The target was the T9SS type A sorting domain-containing protein of Bacteroides nordii.

Target sequence: MNENEEPQNEESWNDKLSRNKVNIYPNPVRTELVVSISELPEPGYGQLIMFDMEGQQMYKGDVTTTYTIVQMESFETGVYIMKLMFGEQQSIWKIIKK

Starting minibinder sequence: MSELEEFLDKNGGAFGNEETIESFLTFLKSIKNKVSKKGVIKALKKKAKESDDFKFFKGLFQIDENFTKLVIKYIKENQ

This is the structural model for those sequences.
């Protein structure tokens, strides 16, 4: 019986951002992209920035809740880079607009 | 292992699956010429004509200075 392993440290806050804690849908997206984060990493607020493949910033917004909607109806069909940033942590996502 | 490999693992959701990451790393190992940002962009642009994943890598290489540095370091270390 090996149940004496107790967690000495909490999960690092980059686990909260990059692993199974972030859901981004629909992807591909036509109109509205939902960015759902189960628990916001420290400091509890961050930014979402989206770029096109040429590096043009297409969206920038604060992330202050677990649920952010990005309106993408006006975006051209193509591939976009989305960055989620909380403090020193970042998560990078490929978004396909159709 | 390498800093680039750690970066890719940390951001795994963006880069798809392990096969995509391995393809990217194999491509970087194939670069045998003098390494510069412009040269790598040119090589990625050519590959991106055949692969949406490589379009993404090219875009990220252009906009994220840390990724740029890690990629160039990886290429130099594997020549």
């Amino acid at each position: 019986m090996n149940e004496n392993e107790e967690p000495q440290n909490e999960e690092s806050w980059n686990d909260k951002l990059s692993r199974n804690k972030v859901n981004i849908y629909p992807n591909p997206v036509r109109t509205e992209l939902v960015v759902s984060i189960s628990e916001l990493p420290e400091p509890g607020y961050g930014q979402l920035i989206m770029f096109d493949m040429e590096g043009q910033q297409m969206y920038k917004g604060d992330v202050t809740t677990t649920y952010t909607i990005v309106q993408m109806e006006s975006f051209e069909t193509g591939v976009y880079i989305m960055k989620l940033m909380f403090g020193e942590q970042q998560s990078i996502w490929k978004i396909i607009k159709k | 292992m390498s800093e680039l490999e750690e970066f890719l693992d940390k951001n795994g959701g963006a880069f798809g699956n392990e096969e995509t990451i391995e393809s990217f790393l194999t491509f970087l190992k194939s670069i045998k010429n003098k390494v510069s940002k412009k040269g790598v962009i040119k090589a990625l642009k050519k590959k991106a004509k055949e692969s949406d994943d490589f379009k993404f890598f090219k875009g990220l290489f252009q906009i994220d200075e840390n990724f740029t540095k890690l990629v160039i370091k990886y290429i130099k270390e594997n020549q």

All structures and binding changes described here were predicted by computation, not observed in experiments.

## Design 1: Glu6→Lys/Lys10→Glu

Following Glu6→Lys/Lys10→Glu, the target was predicted to be bound about as well as by the starting design, which remained the current lead. In helix 1, position 6 made no lasting target contact with either charge, while position 10 traded a glancing contact with target Asn14 for equally faint ones with Trp13 and Lys16.

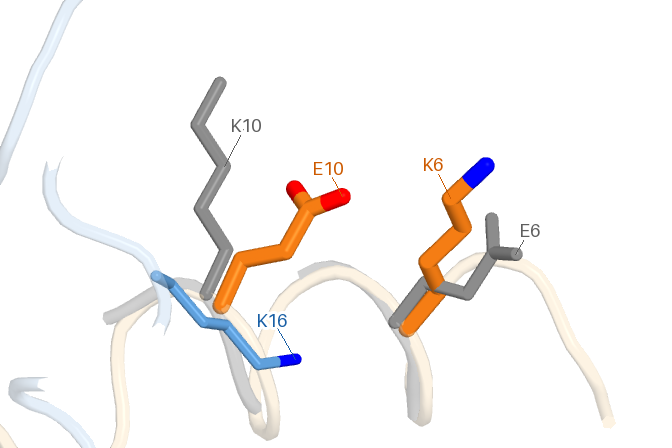
Glu6→Lys/Lys10→Glu and target Lys16, with old side chains in gray, new ones in orange and the target residue in blue. These views use one predicted model apiece and draw its polar contacts as dashes; a bond that most other predictions lack is treated as absent in the text.

## Design 2: Gln62→Met

The Gln62→Met variant's modelled engagement with the target remained steady, and the substitution was not kept. In helix 4, glutamine had grazed target Met53 and Glu54; methionine merely grazed Glu54.

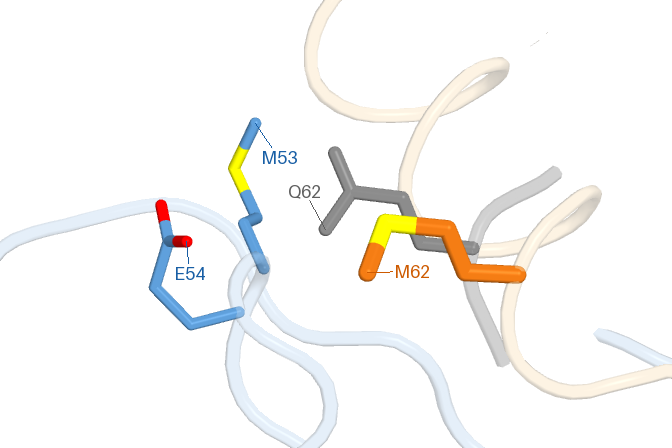
Gln62→Met beside target Met53 and Glu54.

## Design 3: Ala14→Gly

When Ala14→Gly was introduced, the predicted complex was far tighter, and this design became the current lead. The loop alanine had rested against target Ile92 and Trp93, whereas glycine formed a backbone-to-backbone hydrogen bond with target Lys94. Binder Phe15 and Asp52 also gained packing against target Ile92 and Val79, respectively. Removing the methyl group probably let the loop settle closer to the target strand.

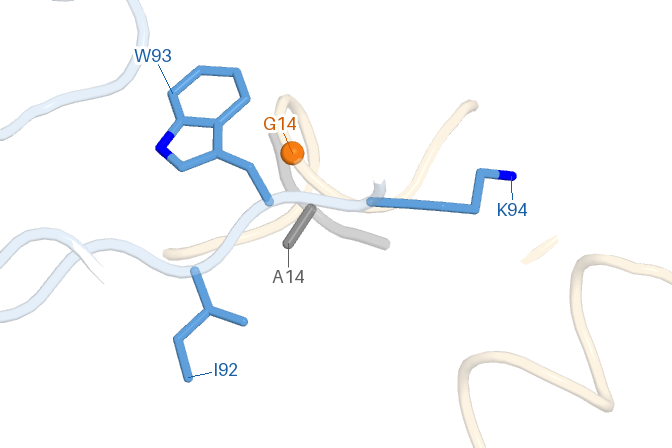
Ala14→Gly with target Ile92, Trp93 and Lys94.

## Design 4: Phe56→His

The computed outcome of Phe56→His was a greatly destabilized complex, and the substitution was discarded. From helix 4, phenylalanine had lain against target Val79, Ile81, Trp93 and Lys94. The variant could not be placed reliably, but a smaller, polar ring plausibly suited this largely hydrophobic patch poorly.

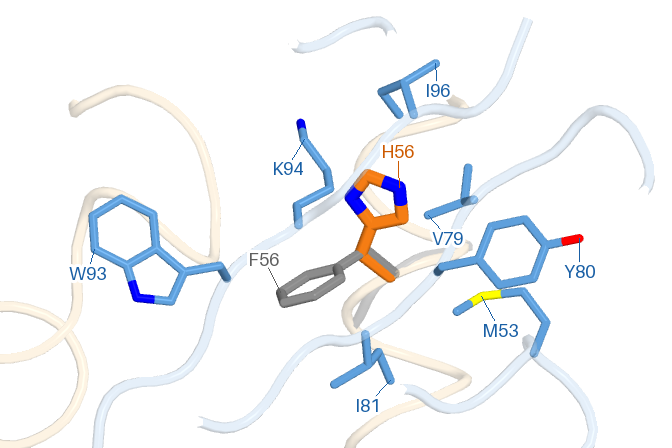
Phe56→His overlaid on the earlier pose, with target residues including Val79, Ile81, Trp93 and Lys94.

## Design 5: Asp52→Trp

Asp52→Trp appeared to impair predicted binding severely and was dropped. The helix 4 aspartate had contacted target Val79; tryptophan kept that contact and added Gly78. These contacts did not explain the loss, although the added bulk or missing charge may have mattered.

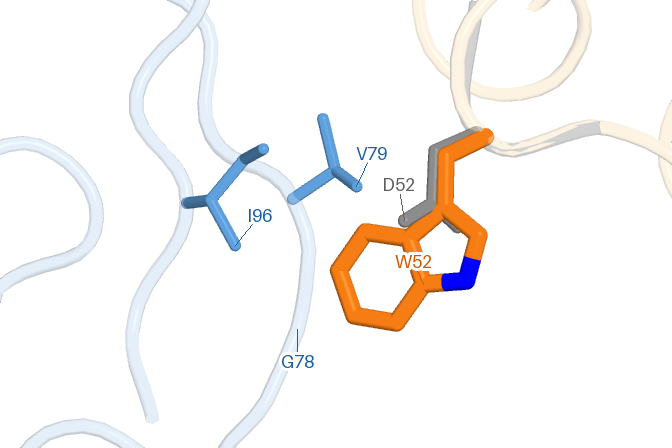
Asp52→Trp near target Gly78, Val79 and Ile96.

## Design 6: Gly14→Val

Following Gly14→Val, the target was expected to be bound far less well than by the current lead, so glycine stayed. Valine leaned on target Ile92 and Trp93, as alanine had, and lost the hydrogen bond to Lys94. The binder shifted, and its Phe15 and Asp52 lost their packing. Even a small side chain here seemed to obstruct the backbone's approach.

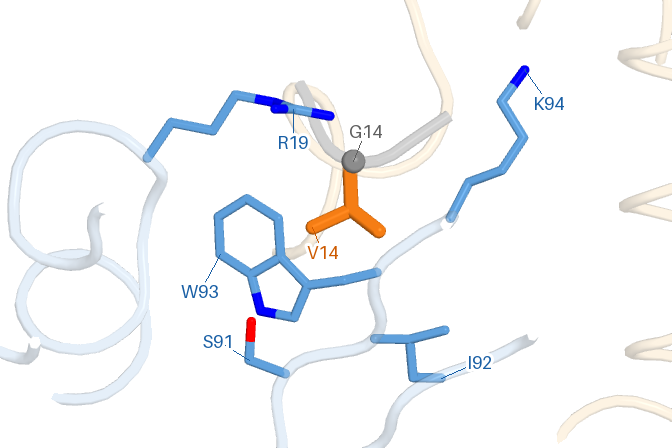
Gly14→Val with target Arg19 and Ser91 through Lys94.

## Design 7: Phe15→Leu

The Phe15→Leu variant's predicted engagement faded, and the current lead stood. Leucine preserved this loop position's packing against target Ile92 but lost the backbone hydrogen bond to target Lys94. The aromatic ring may have helped position the loop.

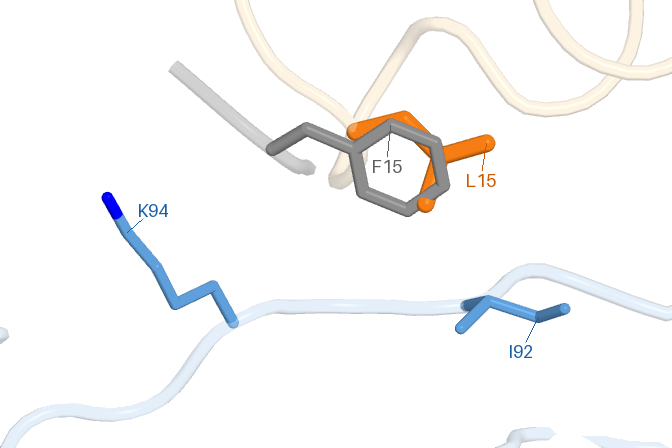
Phe15→Leu beside target Ile92 and Lys94.

## Design 8: Phe54→Ala/Asn66→Asp

When Phe54→Ala/Asn66→Asp was introduced, the modelled complex was tighter, and both substitutions were carried forward. Neither position, in helices 4 and 5 respectively, made consistent target contact before or after. Elsewhere, binder Asn11 gained packing against target Gln90, and binder Gly13 formed a main-chain hydrogen bond with target Ile92. The benefit was presumably indirect and could not be assigned to either substitution.

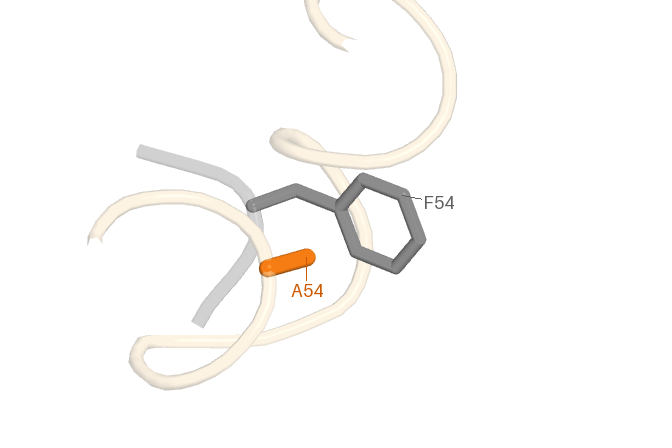
Phe54→Ala, with no target residue near enough to draw.

## Design 9: Phe15→Leu

Made in the new current lead, Phe15→Leu had the predicted outcome of destabilizing the complex and was again discarded. Leucine only brushed target Ile92, where phenylalanine had packed, and binder Gly13 lost its hydrogen bond to that residue. In both backgrounds, therefore, losing the ring accompanied the loss of a backbone hydrogen bond from the loop.

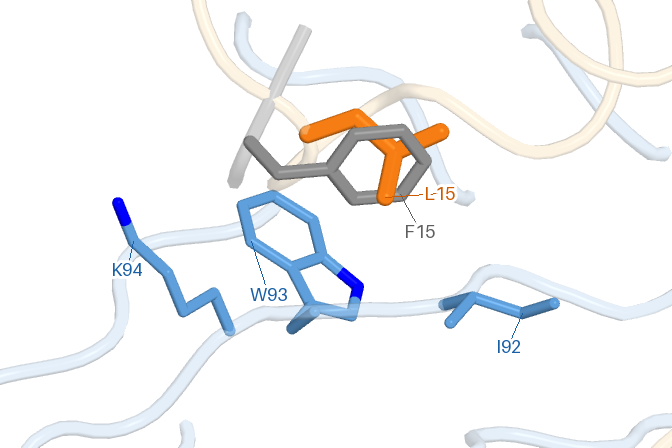
Phe15→Leu with target Ile92, Trp93 and Lys94.

## Design 10: Leu60→Arg

Leu60→Arg appeared to impair modelled binding greatly and was not retained. The helix 4 leucine had nestled against target Ile81 and Ile92, and no reliable arrangement emerged with arginine. Placing a charge against two hydrophobic side chains was probably costly.

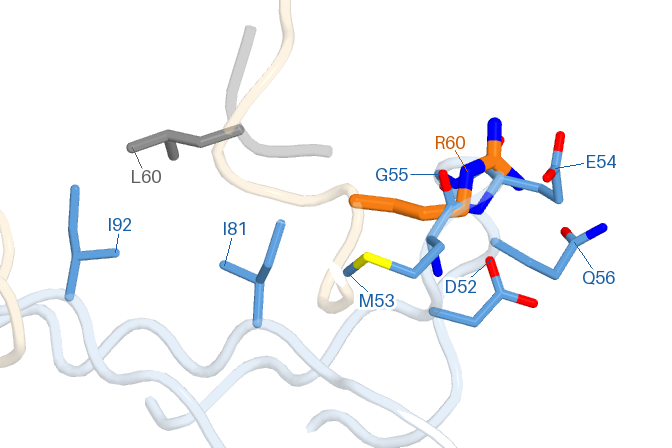
Leu60→Arg overlaid on the earlier pose, with target Asp52 through Gln56, Ile81 and Ile92.

## Design 11: Asn11→Leu/Gly13→Ala

Following Asn11→Leu/Gly13→Ala, predicted binding was far worse than for the current lead, and the pair was dropped. In helix 1, Asn11 had both packed and hydrogen-bonded with target Gln90 and Ile92; leucine kept only the Ile92 packing. In the loop, Gly13 had hydrogen-bonded to target Arg19 and Ile92, whereas alanine lay against Trp93.

Binder Gly12 picked up a backbone bond to target Ile92, but binder Phe15 and Asp52 lost their packing against target Ile92 and Ile96, respectively. The loop had apparently rearranged, though neither substitution could be singled out.

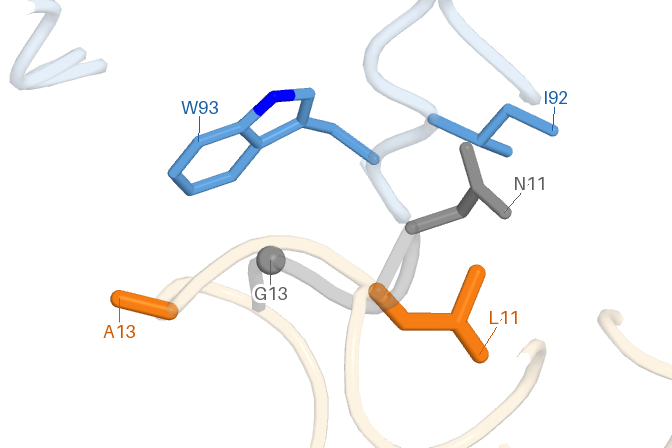
Asn11→Leu/Gly13→Ala beside target Ile92 and Trp93.

## Design 12: Asp64→Ser

The Asp64→Ser variant's computed engagement faded sharply, so aspartate stayed. This loop residue had formed a salt bridge with target Lys83, while the short, neutral serine found no stable partner. Binder Asn11 also lost hold of target Gln90, and binder Asp52 of target Ile96, suggesting that the charge pair steadied the wider interface.

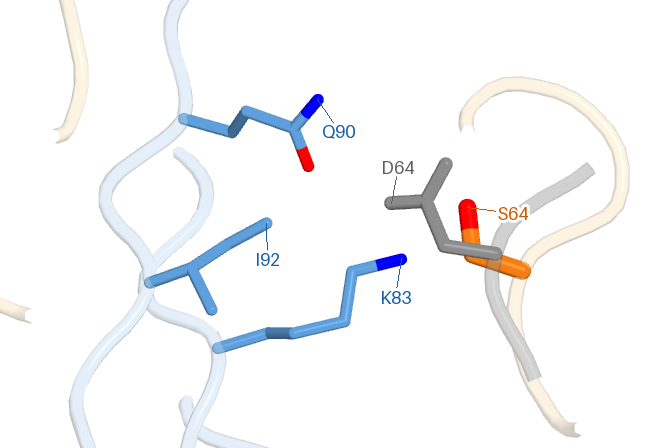
Asp64→Ser with target Lys83, Gln90 and Ile92.

## Design 13: Ile63→Val

When Ile63→Val was introduced, the predicted complex was weaker, and isoleucine was retained. From helix 4, it had reached target Phe51 and Ile81; valine met Phe51 and Gly55 instead. The shorter side chain probably filled the site less completely, and a new hydrogen bond from binder Lys58 to the backbone of target Met53 did not compensate.

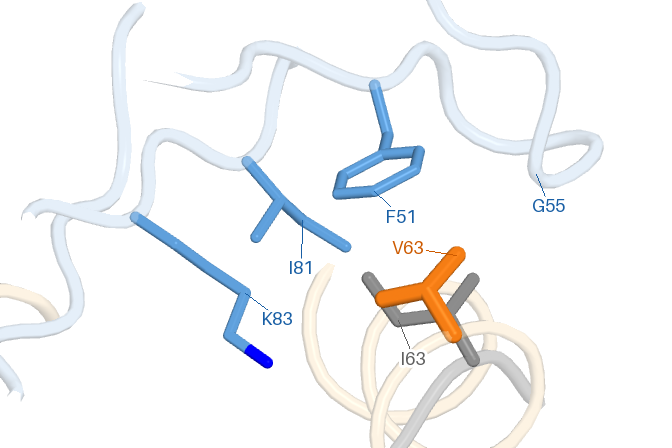
Ile63→Val among target Phe51, Gly55, Ile81 and Lys83.

## Design 14: Gln62→Ile

The predicted outcome of Gln62→Ile was a more stable complex, and this design became the current lead. Glutamine had only skimmed target Met53, whereas isoleucine packed against target Glu54, although binder Leu60 lost its contact with target Ile81. Because methionine had made no difference earlier, isoleucine's branched shape may have mattered more than hydrophobicity alone.

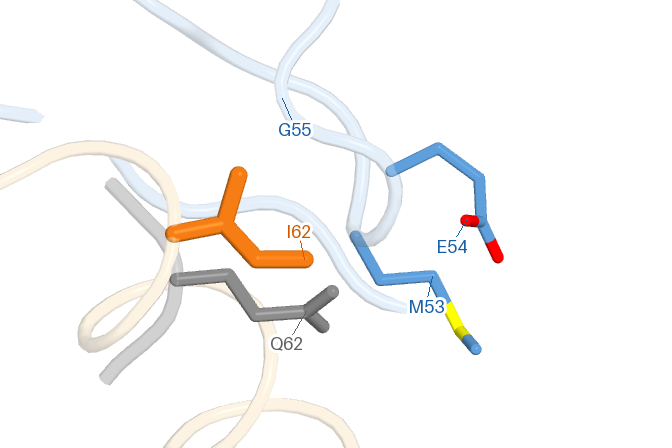
Gln62→Ile beside target Met53, Glu54 and Gly55.

## Design 15: Lys34→Ala

Lys34→Ala appeared to improve predicted binding and was carried forward. Neither residue at this loop position made sustained contact with the target, so the contacts left the gain unexplained.

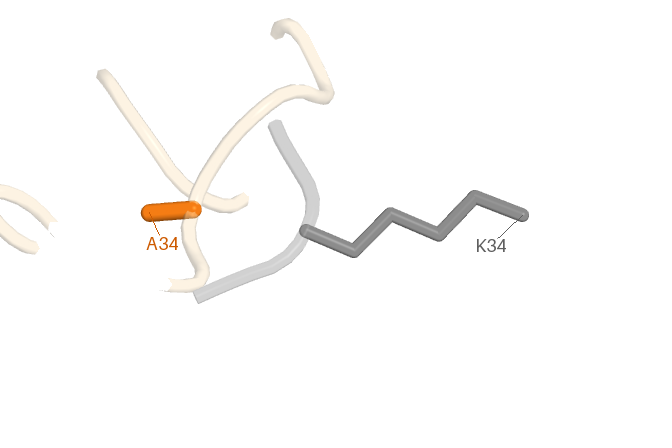
Lys34→Ala, with no target residue within drawing range.

## Design 16: Phe56→Leu/Lys58→Arg

Following Phe56→Leu/Lys58→Arg, the target was predicted to be bound far more weakly, and the current lead stood. In helix 4, Phe56 had contacted target Ile81, Ile92, Trp93 and Lys94, while Lys58 had lain against target Met53 and formed a salt bridge with Glu54. The variant's placement was uncertain. The histidine result made loss of the phenyl ring the likelier cause, but the two substitutions were not separated.

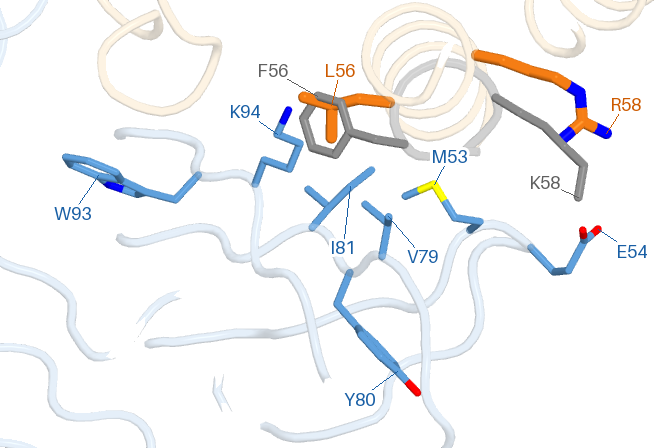
Phe56→Leu/Lys58→Arg with target residues including Met53, Glu54, Ile81 and Trp93.

## Design 17: Gly13→Lys/Lys58→Leu

The Gly13→Lys/Lys58→Leu variant's predicted engagement held about steady, and the pair was not adopted. Position 13 lost its backbone bond to target Ile92 and only grazed Trp93. Position 58 lost its salt bridge with target Glu54 and scarcely reached Met53. Binder Asn11 also lost its hydrogen bonds and its packing against target Gln90. A backbone hydrogen bond gained between binder Phe15 and target Lys94 may have compensated, but the contacts did not fully explain this tolerance.

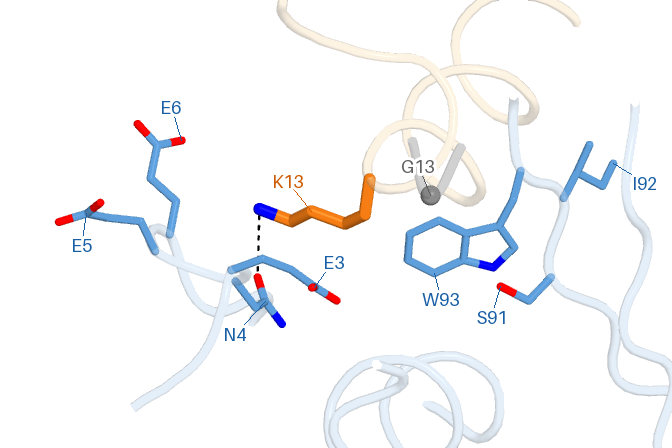
Gly13→Lys with target Glu3 through Glu6 and Ser91 through Trp93.

## What the target wants from a binder

Design 15 was the best overall and was predicted to bind far better than the starting design. It carried Ala14→Gly/Lys34→Ala/Phe54→Ala/Gln62→Ile/Asn66→Asp.

Final sequence: MSELEEFLDKNGGGFGNEETIESFLTFLKSIKNAVSKKGVIKALKKKAKESDDAKFFKGLFIIDEDFTKLVIKYIKENQ

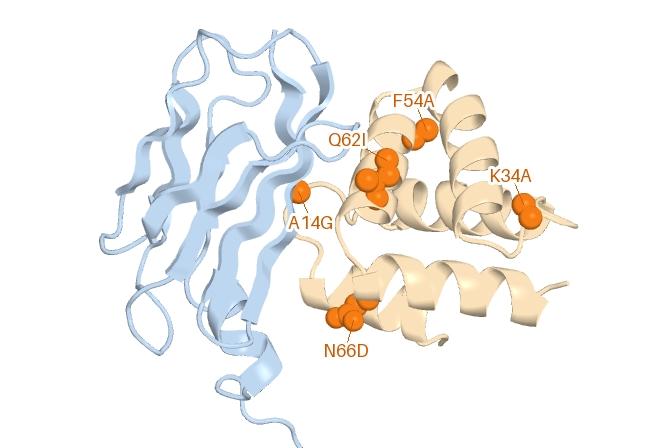
The final complex, with the target in pale blue, the binder in pale orange and side chains that differ from the start as orange spheres.

The predictions favored hydrophobic coverage of the target's strands around Phe51, Ile81, Ile92 and Trp93, supplied by binder Phe56, Leu60 and Ile63. In the binder loop running along target Ile92 to Lys94, they favored glycine at 14, apparently to permit backbone hydrogen bonding, and an aromatic ring at 15. Around this core, they favored an acidic residue at binder position 64 to pair with target Lys83, and isoleucine at 62 against target Glu54.

They disfavored polar or charged replacements at binder positions 56 and 60, a side chain at 14, smaller residues at 15 and 63, tryptophan at 52 and loss of the charge at 64. Binder positions 11, 13 and 58 were changed only in pairs: Gly13→Lys/Lys58→Leu was tolerated, whereas the predictions argued strongly against Asn11→Leu/Gly13→Ala.